# A minibinder against a Hydrogenophaga type 1 glutamine amidotransferase

The starting design was a 64-residue minibinder with no reliable placement on its target, a type 1 glutamine amidotransferase from Hydrogenophaga. Binding was never measured; all structures and effects here came from computational prediction.

Target sequence: AVLGGAWSANDDRPTLRQAEALILEADALGIPVIGHCLGGQLMARAFGGRVERLPKPEVGWWPITRTDSLAAREWLGEAEQATVYQWHQDNFVELPPGAELLASSSTCAHQAFALRQHLAMQFHIEITPAKIELWMEEPGHAYPVNVLLHRDSVQDPASMHAATQRHQSGSQAMADRIYRVWRSRWPG

Starting binder: GRRWRRVRARPLDGETREVEMPEPIVRQLKRTVEEDYDFKFLDDDDDDVVDLEIKKPRPGGRPR

Computed backbone of the complex, before any changes:
Amino acid sequence: AVLGGAWSANDDRPTLRQAEALILEADALGIPVIGHCLGGQLMARAFGGRVERLPKPEVGWWPITRTDSLAAREWLGEAEQATVYQWHQDNFVELPPGAELLASSSTCAHQAFALRQHLAMQFHIEITPAKIELWMEEPGHAYPVNVLLHRDSVQDPASMHAATQRHQSGSQAMADRIYRVWRSRWPG
Amino acid sequence: GRRWRRVRARPLDGETREVEMPEPIVRQLKRTVEEDYDFKFLDDDDDDVVDLEIKKPRPGGRPR
Repeated sequence: AVLGGAWSANDDRPTLRQAEALILEADALGIPVIGHCLGGQLMARAFGGRVERLPKPEVGWWPITRTDSLAAREWLGEAEQATVYQWHQDNFVELPPGAELLASSSTCAHQAFALRQHLAMQFHIEITPAKIELWMEEPGHAYPVNVLLHRDSVQDPASMHAATQRHQSGSQAMADRIYRVWRSRWPG
Repeated sequence: GRRWRRVRARPLDGETREVEMPEPIVRQLKRTVEEDYDFKFLDDDDDDVVDLEIKKPRPGGRPR
């Protein structure tokens, strides 16, 4: 997100279209793909869904609610809610045909979907406290203004620091689970 | 360890809001406002407070 984070999945850029082609190739070969944020949006586009900009950004540590499906429990765990790190305004607002919704948040109805062996997520399981500091301080983004304009979906810096301390270990545990499931799905 | 500033924002149709931001983020706010938003910084009486008026929000975004 920090490097190239100013790009939208819908931008007319060859590297984004090349990523979509690789996603389609992996699918044809039965290779499981995990996508986070932009990656998940590219997966949605590649498989026939649609990405659009939401009315307000979602930034910081926010709860997601898991659906009751077996796929959601397998990928995301048994807990019905988890707090995850967000940094986005675009979302896969229309899921690909055949995709199964796995989670939602109050700002963003489509937080994760499964399709065949693949998992797409809007949130960032790969986040660390160091990355959060870098992202907050990266020049050229609208975070400081959005803190002022979107109180209900953009977490201010003090709250974000406190929430990072509370939630980073749970986020890491979710990441460990997701990568374990992903590895188990490689063709054998 | 970083110096923190209180940022007081006066929106067009809501309540005045205060949030704390570290100094590097305040610098970004000032830079971003000049480029992408219809904000007006007000003079403040306190070195620890950044005071601004939101006149006409234009959501920040990546170039498209």

Each round made one or more swaps in the template, meaning the best binder up to that point.

## The binder's helix and tail

Round 1 tried p.Thr32Val in the helix, where the threonine had no assignable partner. With this swap included, the binder was predicted to track the template closely. It still had no settled position, so trading a hydroxyl for a methyl was apparently not enough to anchor it. The swap was set aside.

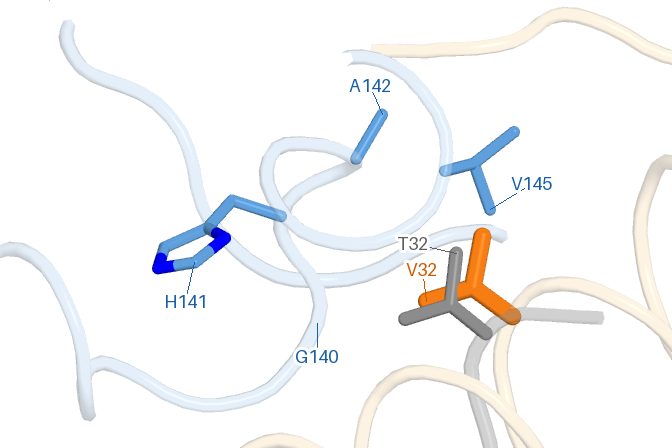
The p.Thr32Val swap, old side chain in gray and new in orange, with target Gly140, His141, Ala142 and Val145 in blue. Dashes in these pictures mark polar contacts in a single prediction; the discussion ignores those that don't recur across predictions.

Round 2 reversed a charge in the C-terminal tail with p.Arg62Glu, again with no known contacts to lose. On introducing it, we saw steady predicted binding. Placement stayed uncertain, leaving no contacts to interpret, and the template was unchanged.

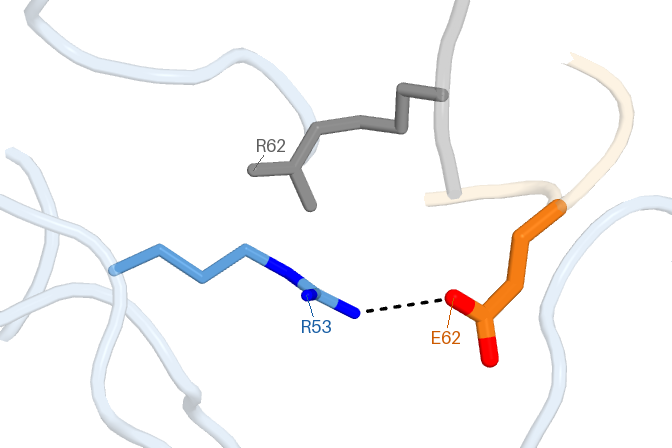
The p.Arg62Glu swap near target Arg53, with the old binder laid onto the new pose.

## The binder's strands and nearby loops

Round 3 combined p.Pro11Val in the first strand with p.Leu52Phe in the fourth; neither old residue had a defined partner. The predicted effect on affinity was beneficial, and both swaps were kept. The binder now took a definite position, with Val11 against target Leu148 and Leu149, and Phe52 grazing Leu148. Valine suits a strand better than proline and offers leucines a nonpolar surface, which may explain the gain, though neither swap was tested alone.

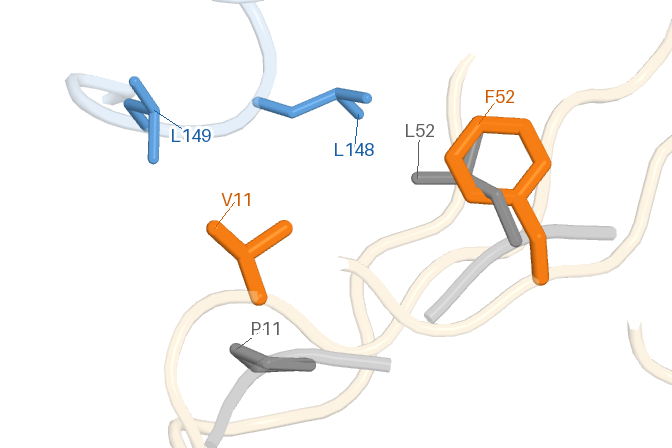
The p.Pro11Val and p.Leu52Phe swaps with target Leu148 and Leu149.

Round 4 changed two loop residues with p.Arg2Lys and p.Leu12Ile. Arg2 had formed salt bridges to target Glu133 and Glu137, while Leu12 had rested on target Leu149. Modelled binding held steady, and the template stayed. Lys2 preserved both bridges, as its positive charge would suggest. Ile12 made no lasting contact, hinting that the loop's hold on Leu149 was dispensable.

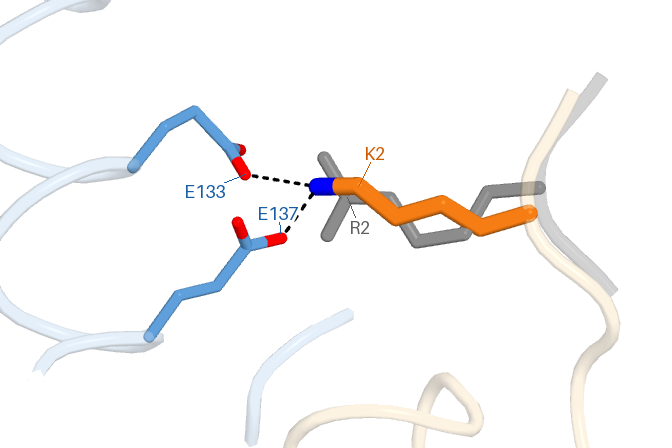
The p.Arg2Lys swap with target Glu133 and Glu137.

## Around the target's Pro144 to Leu149 stretch

Round 5 paired p.Leu29Val with p.Phe52Tyr. From the binder's helix, Leu29 had reached target Pro144, Val145 and Leu148, whereas Phe52 had only brushed Leu148. For this binder, the pair was predicted to hinder binding and was dropped. The complex lost its defined arrangement. The shorter valine may have left a gap, or the tyrosine hydroxyl may have fitted poorly in nonpolar surroundings.

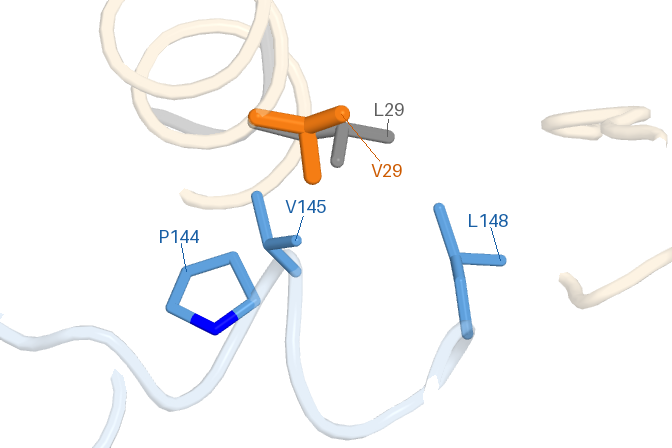
The p.Leu29Val swap with target Pro144, Val145 and Leu148.

Round 6 brought p.Val11Gln, p.Met21Gln and p.Pro24Tyr. Val11 had covered target Leu148 and Leu149; Met21, in the second strand, had nestled among target Pro144, Val147, Leu148 and Pro157; and helix residue Pro24 had skimmed target Glu137. With these included, the binder was expected to underperform the template by a wide margin, and none was kept. It could no longer be placed reliably. Putting two polar amides on a hydrophobic patch was a plausible cause, although the tyrosine could have contributed.

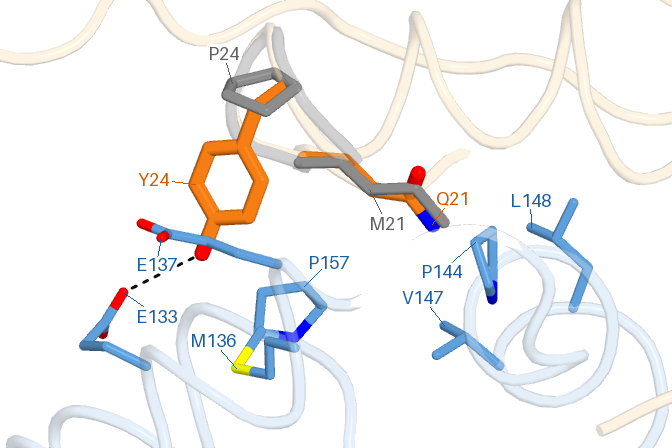
The p.Met21Gln and p.Pro24Tyr swaps with target residues including Glu137, Pro144, Val147, Leu148 and Pro157.

## The flanks at target Glu137 and Pro157

Round 7 made p.Arg2Pro, p.Glu20Pro and p.Thr32Val. Arg2 had bridged to target Glu133 and Glu137, Glu20 in the second strand had just reached target Pro157, and Thr32 had lain against target Val145. When they were introduced, we saw tighter predicted binding, and all three entered the template. Pro2 had no stable partner, Pro20 lightly touched target Pro157 and Ala158, and Val32 stayed on Val145. Valine plausibly matched that nonpolar neighbour better, but it had done little alone in the unanchored starting design, and no single swap could be credited. The salt bridges appeared expendable.

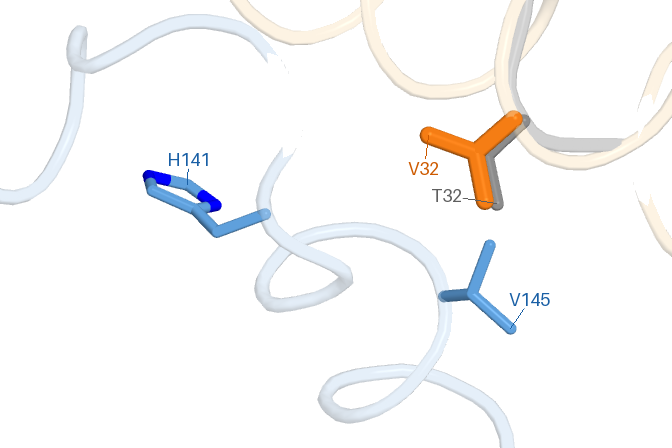
The p.Thr32Val swap with target His141 and Val145.

Round 8 combined p.Trp4Asp, p.Pro22Lys and p.Arg64Lys. In the strands, Trp4 had lain across target Pro157, Ala158 and His161, and Pro22 had also met Pro157. Terminal Arg64 had hydrogen-bonded to the backbone of target Gly140 and leaned on His141 and Ala142. The computed effect on affinity was severely detrimental, so the template stood. No dependable pose remained. Replacing two rings with charged groups probably spoiled the packing around Pro157, though the three effects were not separated.

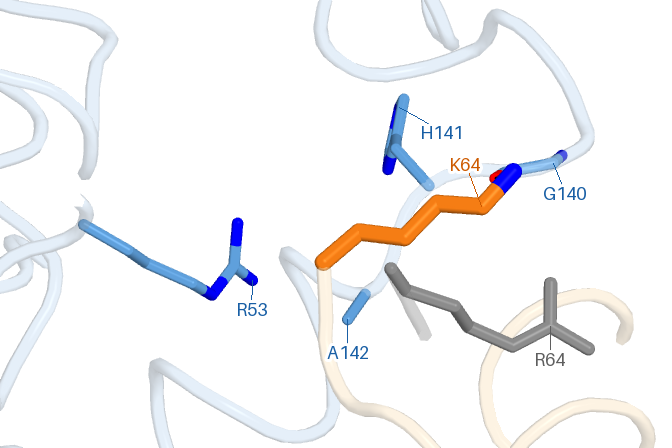
The p.Arg64Lys swap with target Arg53, Gly140, His141 and Ala142.

## The strands over target Leu148

Round 9 tested p.Val19Asn in the second strand, where valine had contacted target Val147, Leu148 and Asp156. Predicted binding deteriorated versus the template, and valine stayed. Asn19 still touched Val147 and hydrogen-bonded to target Arg151, but it left Leu148, as did binder Val7 and Ala9. Binder Leu12 also lost target Leu149. The new hydrogen bond seemingly could not repay the lost hydrophobic packing.

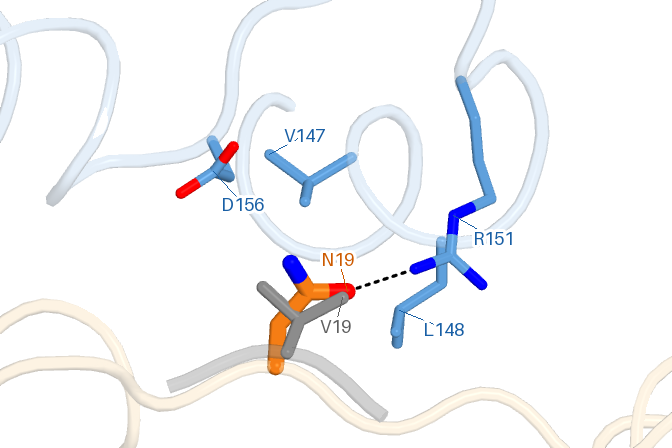
The p.Val19Asn swap with target Val147, Leu148, Arg151 and Asp156.

Round 10 used p.Val11Trp to enlarge the side chain sitting on target Leu148 and Leu149. For this binder, the swap hindered modelled binding and was discarded. Trp11 touched both leucines, but other contacts shifted. Binder Phe39 gained target Val145 and Leu149, and binder Ile54 gained Leu149, while binder Leu12 and Tyr37 lost Leu149 and Val145 respectively. The bulky ring probably forced a less favorable fit than the compact valine allowed.

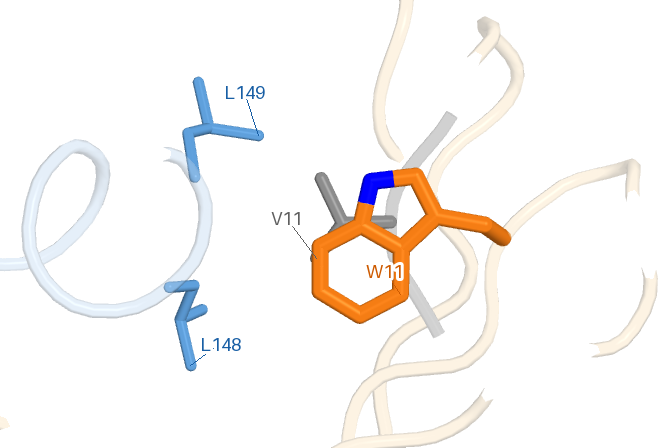
The p.Val11Trp swap with target Leu148 and Leu149.

## The binder's tail and periphery

Round 11 applied p.Arg64Thr to the tail residue that had engaged target Gly140, His141 and Ala142. With threonine included, predicted binding stayed close to the template's, and the swap was not adopted. Thr64 made only glancing contacts with target Arg53, Gln89, Asn146, Leu149 and His150, while binder Phe52 settled onto target Leu148. The arginine thus seemed to add little, which pointed toward the two strand swaps as the source of the loss in round 8.

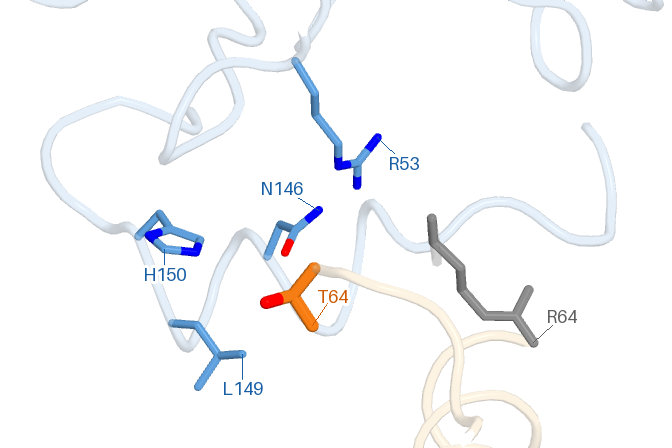
The p.Arg64Thr swap with target Arg53, Asn146, Leu149 and His150, the old binder overlaid on the new pose.

Round 12 removed a negative charge from the helix with p.Asp36Asn, at a residue with no persistent target contact. Once it was introduced, we saw tighter computed binding, and it joined the template. Asn36 had no steady partner either. Elsewhere, binder Arg64 gained a backbone-to-backbone hydrogen bond with target Ala142, and binder Gln28 lost its bond to the backbone of target Glu138. These shifts did not clearly explain the gain.

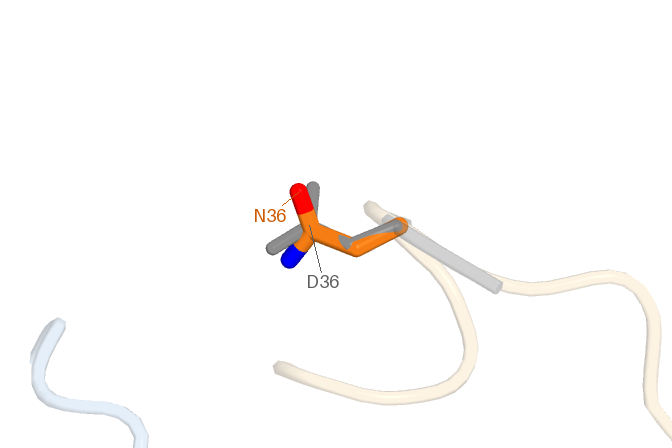
The p.Asp36Asn swap, with no target residue close enough to draw.

Round 13 made p.Asp38Glu and p.Phe39Tyr in the third strand and p.Pro57Leu in the fourth. None of the old residues had consistently touched the target. The expected effect on affinity was beneficial, and all were carried forward. The new residues also lacked steady contacts, but binder Met21 picked up target Pro144, and binder Gln28 regained its bond to target Glu138. A small adjustment of the fold may have been responsible, though which swap mattered was unresolved.

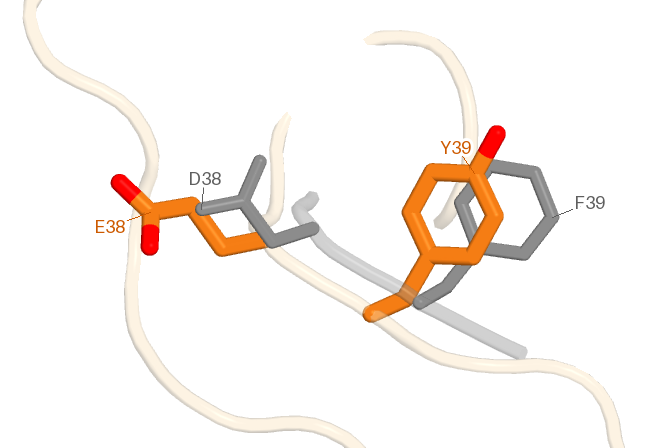
The p.Asp38Glu and p.Phe39Tyr swaps, with no target residue within drawing range.

## The contact face of the binder's helix

Round 14 tried p.Val33Leu, where valine had only grazed target Val145. Modelled binding deteriorated versus the template, which was retained. Leu33 pressed against Val145 and binder Val19 gained target Val147, but binder Met21 lost target Pro157. The longer side chain may have improved its own packing at the expense of the wider fit.

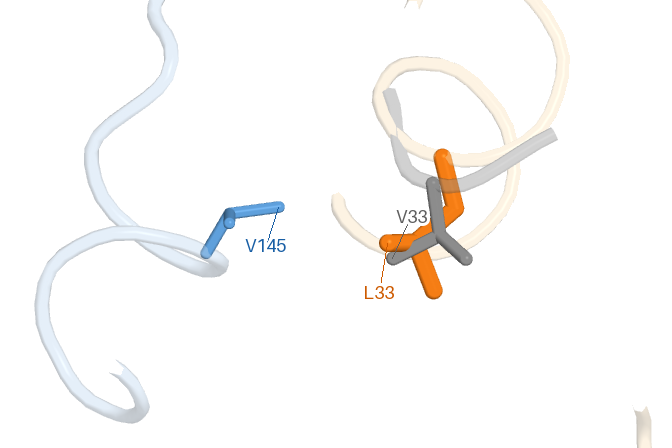
The p.Val33Leu swap with target Val145.

Round 15 shortened an amide side chain with p.Gln28Asn. Gln28 had hydrogen-bonded to target His141 and to the backbone of Glu138. For this binder, the swap was predicted to help binding and was kept. Asn28 bonded to the backbones of target Glu137 and Glu138 and rested on Pro139. Binder Arg17 also gained packing on target Leu148, as did binder Pro24 on Glu137. The shorter reach probably let the helix sit more snugly while still satisfying the amide.

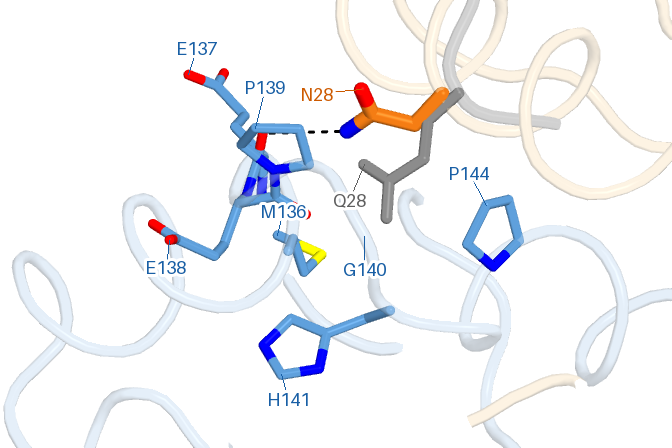
The p.Gln28Asn swap with target residues including Glu137, Glu138, Pro139 and His141.

## The whole interface

The best design came from round 15, with a confidently modelled interface and far better predicted binding than the start. It carried p.Arg2Pro, p.Pro11Val, p.Glu20Pro, p.Gln28Asn, p.Thr32Val, p.Asp36Asn, p.Asp38Glu, p.Phe39Tyr, p.Leu52Phe and p.Pro57Leu.

Final binder: GPRWRRVRARVLDGETREVPMPEPIVRNLKRVVEENYEYKFLDDDDDDVVDFEIKKLRPGGRPR

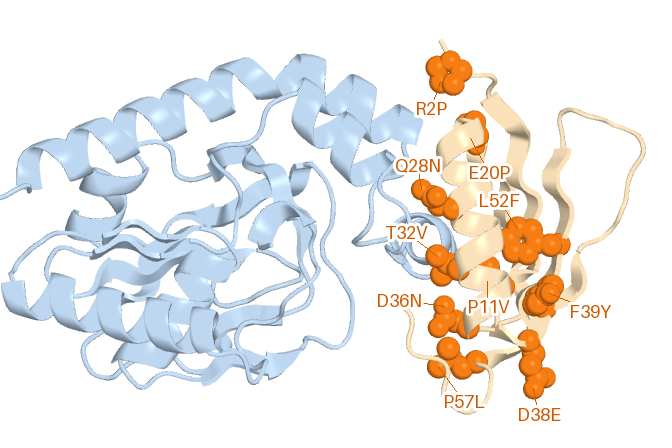
The whole final complex, target in pale blue and binder in pale orange, with side chains that differ from the start as orange spheres.

The predictions favored a close-fitting hydrophobic face over target Pro144, Val145, Val147, Leu148 and Leu149. On the binder, this meant compact valines at 11 and 19, with the longer nonpolar Met21 and Leu29, supported by Val7, Ala9, Val32, Tyr37 and Phe52. On one flank, binder Trp4, Pro22 and Ile25 gathered around target Pro157. On the other, a short amide at binder position 28 suited the backbone of target Glu137 and Glu138. Single swaps supported the preferences at 11, 19 and 28, while the rest were inferred from contacts or grouped swaps.

The predictions disfavored polar or charged replacements on the hydrophobic face, and extra bulk at binder positions 11 and 33 even when it added contacts. The binder's arginines at 2 and 64 appeared replaceable, whereas positions outside the contact surface, such as 36, were worth varying.